The target was a type II toxin-antitoxin system RelE/ParE family toxin from Longimicrobium sp., possibly a single domain of it.

Target sequence: MNDDVQVVPTEWFVRDVRRLSANLRARVDRRIRELGKKGWVASARSRDVAELDDGIWELRVLGQGTAFRVLFFLDPRYPGRRVVLMACVAKASMKKAHVMTSEIERAKARRAQWLPQEMTR

Starting nanobody, numbered sequentially along the chain: QVQLVESGGGLVQAGGSLRLSCAVSGRTSSDYNMGWFRQAPGKEREFVAGIWPPGNFTYVADSAKGRFTISRDNAKNSVYLQMDSLKPEDTALYYCAAYNYFDFTLVIPPEDVLYWGQGTQVTVSS

Structure prediction before any mutation:
């Protein structure tokens, strides 16, 4: 059964993670690996992921004293199979409503930039 | 059911070029994150290059940066590694790999690769 997920990086996501400490980067890596191993169906049924707004999703990553969220979207040409990672943000910065909205809108803008690259040719 | 078949290896003098090909069958190559690994005698298998959607997002390991280029041809369901300015230390068995995630450095441990090719030998003489 081919229900495995393809987890796809972006330069934005990589930049965000590279600013984290080595311990926190390892926690993000472990969670991405778990997403790839569980597949989309199992992950969507768990508390690991949640849809936030208009197809922007979060992957929850727990850090000591700080939680992180990986913002992603599902590529509409590959429903449930291709997870495109847009950002990695600290949960504390998302507790305030205006900060949460700002991060979601930035992820939408990144999605809008990313999709046409895949649509060429 | 997925098969990866490498070709294009051989003997080349230092400073020369080779182009490796990886033909994917059973599935579409864009269904996977694709990459190249290599293993020199007495060394561990190491990541060389990766390519991700949208097809122009790539990463090349520092040891090969500026000399190697990875590319994909979806019509031929194939992935390529263009190797220029070859050095004797590039001598290794080169493997095509398919995988479904990555770490933050855009590298994947060999144990997490889903499918391997059989490998193609590259030998660079001085």
């Amino acid at each position: 059964m081919n229900d495995d997920v393809q987890v796809v990086p972006t330069e934005w996501f990589v930049r965000d993670v590279r600013r984290l400490s080595a311990n926190l980067r390892a926690r993000v890596d472990r969670r991405i690996r778990e997403l790839g191993k569980k597949g989309w169906v199992a992950s969507a049924r768990s508390r690991d992921v949640a849809e936030l707004d208009d197809g922007i999703w979060e992957l929850r990553v727990l850090g000591q004293g700080t939680a992180f969220r990986v913002l992603f979207f599902l590529d509409p040409r590959y429903p449930g199979r291709r997870v495109v990672l847009m950002a990695c943000v600290a949960k504390a910065s998302m507790k305030k409503a205006h900060v949460m909205t700002s991060e979601i809108e930035r992820a939408k803008a990144r999605r809008a930039q990313w999709l046409p690259q895949e649509m060429t040719r | 059911q997925v098969q990866l078949v490498e070709s294009g290896g051989g003997l080349v003098q230092a400073g020369g070029s080779l182009r490796l090909s990886c033909a994917v069958s059973g599935r579409t190559s864009s269904d996977y994150n694709m990459g190249w690994f290599r293993q020199a005698p007495g060394k561990e298998r190491e990541f060389v290059a990766g390519i991700w959607p949208p097809g122009n997002f790539t990463y090349v390991a520092d040891s090969a940066k500026g000399r190697f280029t990875i590319s994909r041809d979806n019509a031929k369901n194939s992935v390529y590694l263009q190797m220029d300015s070859l050095k004797p230390e590039d001598t290794a068995l080169y493997y095509c790999a398919a995988y479904n995630y990555f770490d933050f450095t855009l590298v994947i441990p060999p144990e997490d690769v889903l499918y391997w090719g059989q490998g193609t030998q590259v030998t660079v003489s001085s």

All structures and binding effects here are computed estimates that only experiments could confirm.

## Trial 1: T105→P

Against the target, the T105→P variant was predicted to perform far worse than the starting design. The binder's T105, in CDR3, had made no lasting contact with the target, yet with proline there the binder could not be placed with any confidence. Proline restricts the backbone and removes an amide hydrogen, so it may have distorted the loop that presents the neighboring F104 and L106. The mutation was dropped.

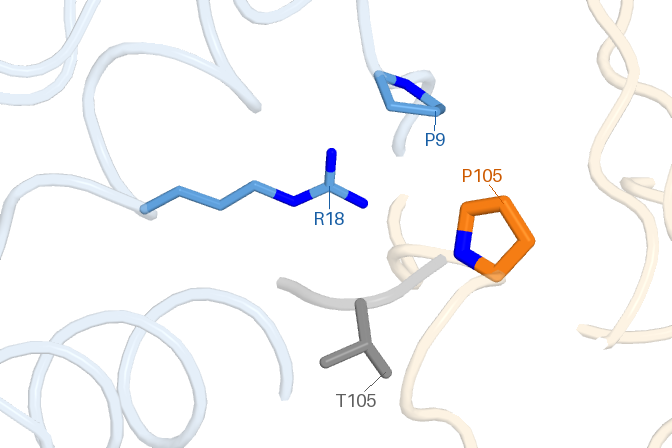
T105→P laid onto the earlier design's pose near target P9 and R18, with the old side chain in gray, the new one in orange and target residues in blue. Here and below, any dashes link polar atoms that lie close in one sampled model; the discussion ignores those that don't recur across predictions.

## Trial 2: Y101→L

Introducing Y101→L gave much looser predicted binding than the starting design. The CDR3 tyrosine had rested against the target's R33, whereas the leucine lay against target Q6, with the binder docked differently. An aromatic ring offers a broad face to an arginine side chain, and leucine may have been unable to hold the loop in the same place. Y101 stayed.

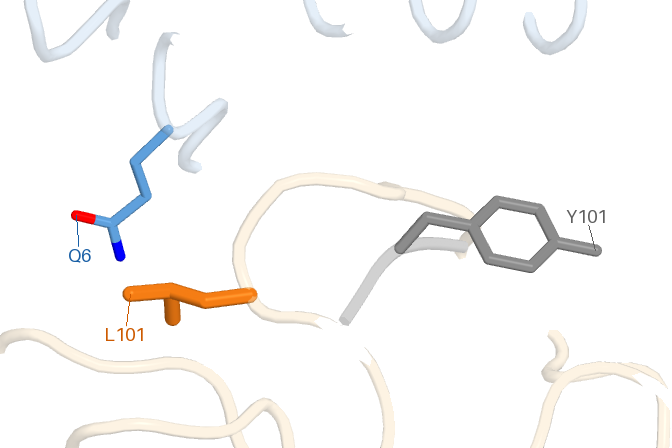
Y101→L near target Q6, with the old binder laid onto the new pose.

## Trial 3: F102→L

F102→L rendered the binder far less sticky toward the target in the prediction. This CDR3 phenylalanine had nestled among the target's V7, P9, F13 and L85, but leucine reached only P9. Although both side chains are hydrophobic, the smaller, branched one apparently fitted this nonpolar pocket poorly. The starting design remained the best so far.

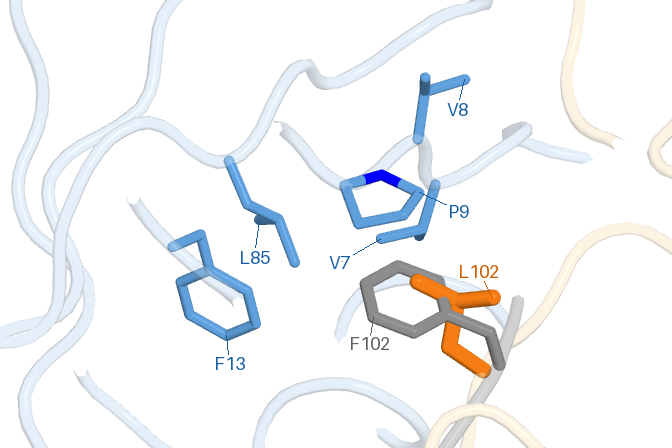
F102→L with target V7, V8, P9, F13 and L85.

## Trial 4: F104→T

What F104→T did to predicted binding was strengthen it. In CDR3, the phenylalanine had leaned on the target's V17, R25 and D29, and its backbone had hydrogen-bonded to D29. Threonine preserved that bond, sat against F13, V17 and D29, and added a side-chain hydrogen bond to D29. Its methyl group and hydroxyl probably suited a spot where nonpolar surface meets a carboxylate. This variant became the best design so far.

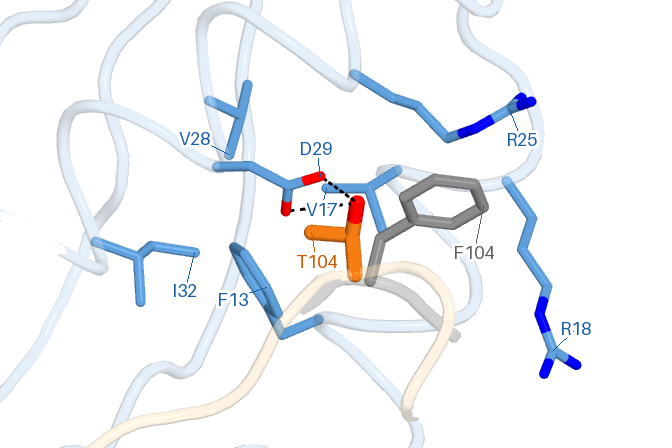
F104→T with target residues including F13, V17, R25 and D29.

## Trial 5: D112→I

The next mutation, D112→I, was classed as affinity-enhancing in the prediction. The CDR3 aspartate had formed a salt bridge with the target's R33, which isoleucine merely grazed. These contacts do not explain the gain, although an exposed salt bridge can be worth little because both partners must shed water to form it. I112 was carried forward alongside T104.

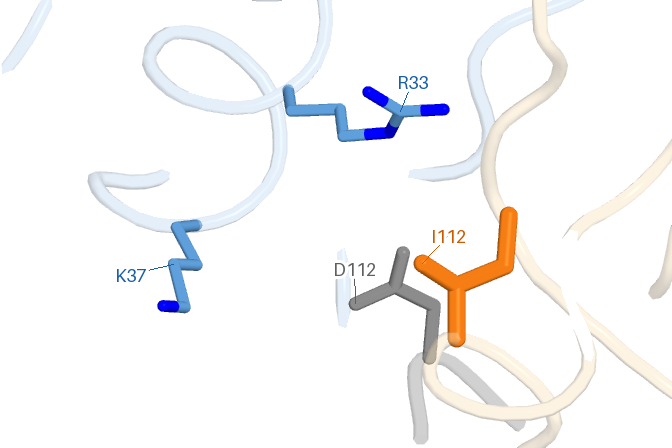
D112→I with target R33 and K37.

## Trial 6: T104→L

For T104→L, predicted binding was lower than for the best design so far. Leucine retained the threonine's contacts with target F13, V17, R25 and D29, along with the backbone hydrogen bond, and also reached V28. It could not, however, make the side-chain hydrogen bond to D29. Since phenylalanine had lacked that bond too, the hydroxyl seemed to matter more here than hydrophobic bulk. T104 was kept.

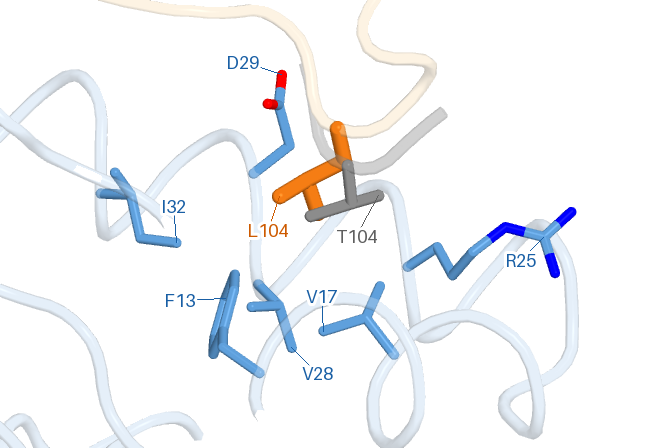
T104→L with target F13, V17, R25, V28, D29 and I32.

## Trial 7: P53→D

The P53→D variant was predicted to perform worse than the best design so far. The CDR2 proline had fitted against the target's V8 and R82. Aspartate formed a salt bridge with R82 but let go of V8. Elsewhere, the binder's S30 lost its backbone hydrogen bond to target Q6, and the binder's P54 came away from target Q117 and E118. The new charge pair apparently could not repay the loss of proline's shape and rigidity, and the mutation was discarded.

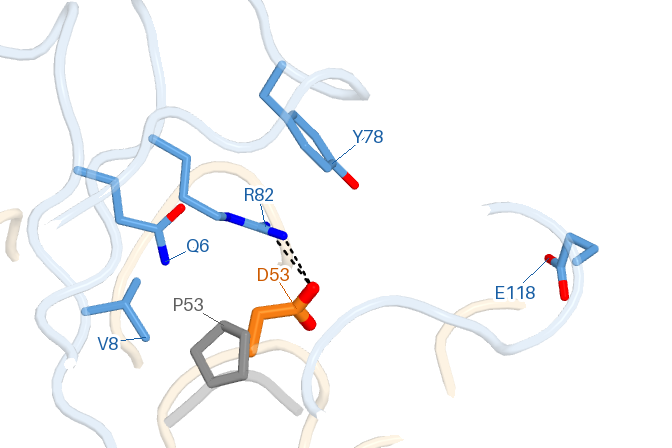
P53→D with target Q6, V8, Y78, R82 and E118.

## Trial 8: F102→Y

With F102→Y, modelled binding became much looser. In the best design so far, the phenylalanine had been surrounded by target V7, P9, F13, I32 and L85, whereas tyrosine only brushed I32. The added hydroxyl was probably too bulky or too polar for the pocket. Taken with the leucine result, this suggested a site that selects for shape as well as nonpolar character. F102 stayed.

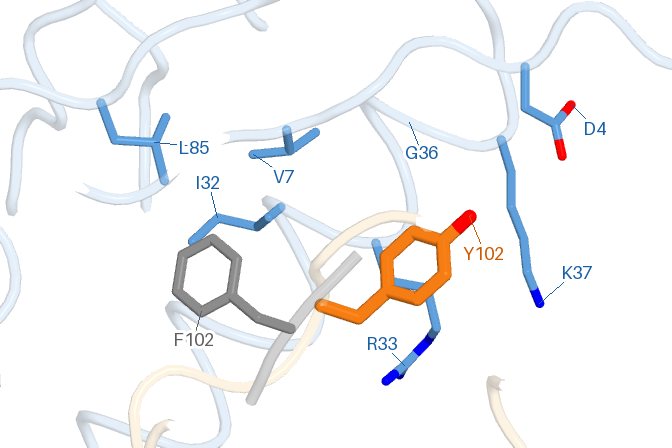
F102→Y with target residues including V7, I32 and L85.

## Trial 9: F57→L

F57→L left the binder about as sticky as before, according to the prediction. The CDR2 phenylalanine had lain against target P9, E11 and V14, while leucine touched P9 and T10. The binder's D103 also came into contact with target D29. This patch seemed to accept either hydrophobic side chain, but without a clear gain the mutation was not adopted.

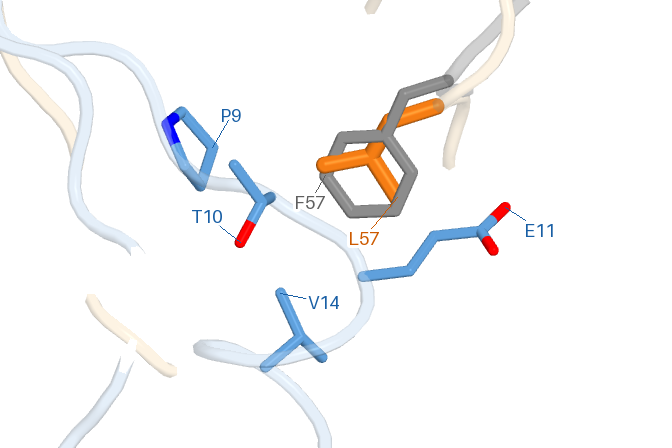
F57→L with target P9, T10, E11 and V14.

## Trial 10: P53→S

The predicted effect of P53→S was to weaken binding severely. Serine replaced the proline's contacts with target V8 and R82 with nothing stable, and the binder shifted to another pose. Because serine is small and uncharged, the earlier aspartate result was unlikely to reflect charge alone. Both mutations had removed a ring that supplied nonpolar contact and probably shaped CDR2. P53 was retained.

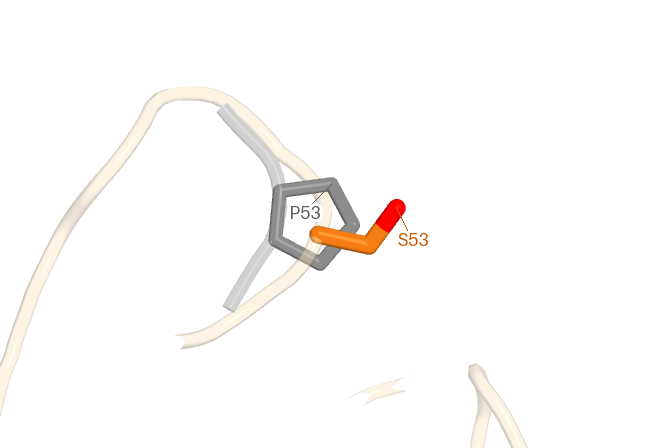
P53→S, with the old binder laid onto the new pose and no target residue close enough to be drawn.

## Trial 11: W52→Y

The prediction placed W52→Y among the affinity-enhancing mutations. Tryptophan and tyrosine both lay against the target's P9 from this CDR2 position, and the gains appeared in CDR1. There, the binder's R27 formed a salt bridge with target D3, its D31 formed one with target R81, and its Y32 hydrogen-bonded to D3. The smaller ring may have let the binder settle more favorably while still covering the proline. Y52 joined T104 and I112 in the best design so far.

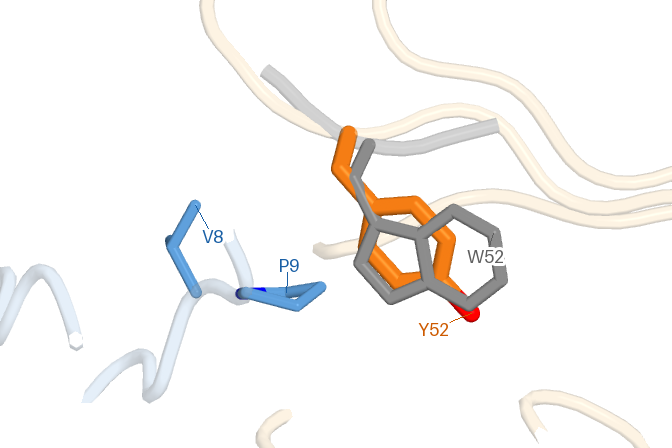
W52→Y with target V8 and P9.

## Trial 12: G55→Q

For G55→Q, computed binding was far lower than for the best design so far. The CDR2 glycine had had no persistent contact with the target. Glutamine reached the target's W114, but the binder took up a different pose. Glycine permits backbone angles that other residues resist, and the turn following the binder's P53 and P54 may have depended on that freedom. The mutation was set aside.

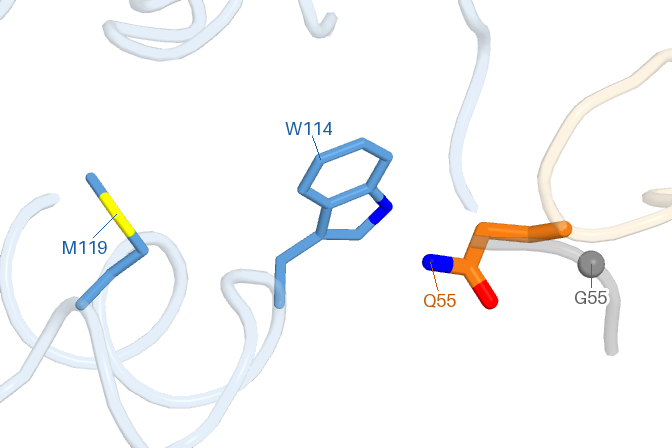
G55→Q with target W114 and M119.

## Trial 13: G55→N

The G55→N variant was expected to bind far worse than the best design so far. Like glycine, asparagine made no regular contact with the target. In CDR1, however, the binder's R27 lost its salt bridge with target D3 and moved away from the like-charged R81, while the binder's S30 lost its backbone hydrogen bond to Q6. Asparagine can often stand in for glycine in turns, so this result and the glutamine one together suggested little tolerance for a side chain here. G55 remained.

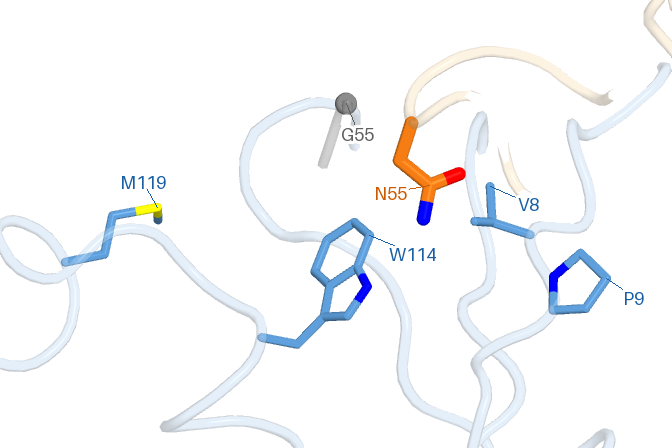
G55→N with target V8, P9, W114 and M119.

## Trial 14: P53→Q

Introducing P53→Q led to much looser predicted binding. The proline had been tucked against target V8, R82 and W114. Glutamine made only a backbone hydrogen bond to target Q6, in an altered pose. Acidic, small and longer polar replacements had now all fared worse, supporting the inference that this site favored proline's compact, rigid ring. The best design so far was unchanged.

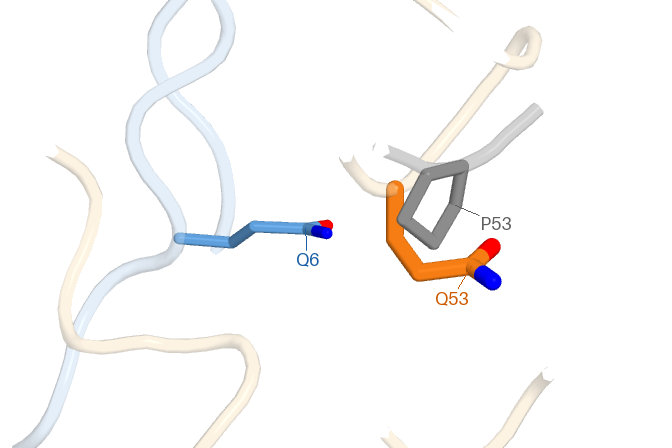
P53→Q near target Q6, with the old binder laid onto the new pose.

## Trial 15: Y32→N

Y32→N made the binder no more or less sticky, as far as the prediction could tell. The CDR1 tyrosine had touched and hydrogen-bonded to target D3, and its backbone had bonded to Q6. Asparagine only skimmed Q6. The binder's R27 and D31 lost their salt bridges to target D3 and R81, respectively, though R27 also moved away from R81's like charge. In CDR3, N100 gained contact with target V5 and Q6, and T104 with target V28. Gains and losses may have cancelled, and Y32 was kept.

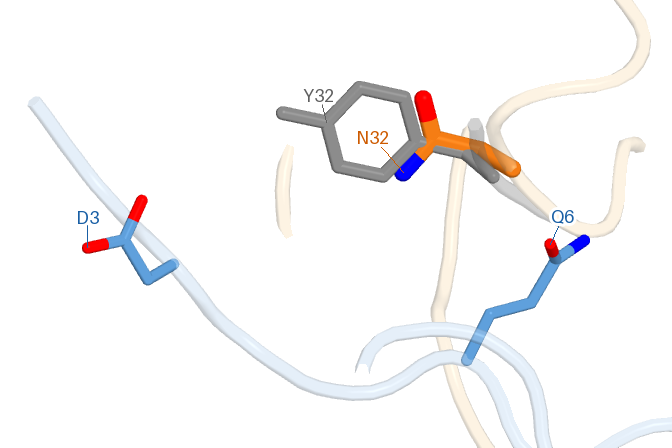
Y32→N with target D3 and Q6.

## The final design

The best design overall combined W52→Y, F104→T and D112→I. It was predicted to bind far better than the starting nanobody, with a confidently modelled interface.

Final sequence: QVQLVESGGGLVQAGGSLRLSCAVSGRTSSDYNMGWFRQAPGKEREFVAGIYPPGNFTYVADSAKGRFTISRDNAKNSVYLQMDSLKPEDTALYYCAAYNYFDTTLVIPPEIVLYWGQGTQVTVSS

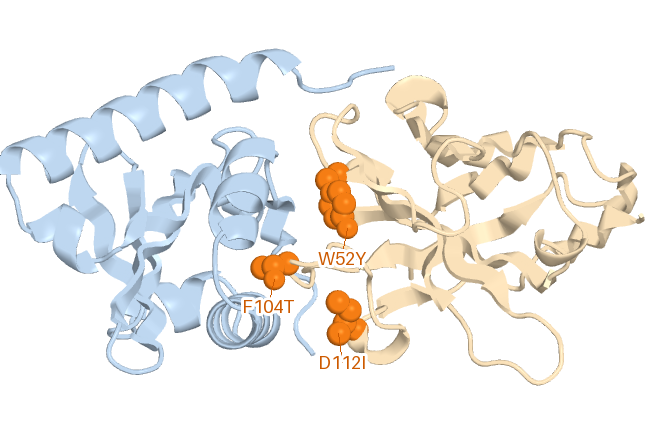
The whole final complex, with the target in pale blue, the binder in pale orange and side chains that differ from the start as orange spheres.

## What this target wants from a binder

The predictions favored a CDR3 anchored by F102 in the target's pocket of V7, P9, F13, I32 and L85, with aromatic Y101 against target R33. Binder position 104 did best with a small side chain able to hydrogen-bond to target D29. Position 112 favored isoleucine over aspartate despite the lost salt bridge.

In CDR2, they favored tyrosine over tryptophan at 52 against target P9, proline at 53 against target V8, R82 and W114, and glycine at 55. Position 57 accepted phenylalanine or leucine. The binder's S30, N33 and N100 hydrogen-bonded along the target's N-terminal stretch, though they were never varied, and the charge pairs in CDR1 could be traded for other contacts.

The changes to avoid, on these predictions, were leucine at 101, leucine or tyrosine at 102, larger hydrophobic residues at 104, proline at 105, polar replacements for P53 and side chains at 55. A new contact offered little when it came with a disturbed loop or pose.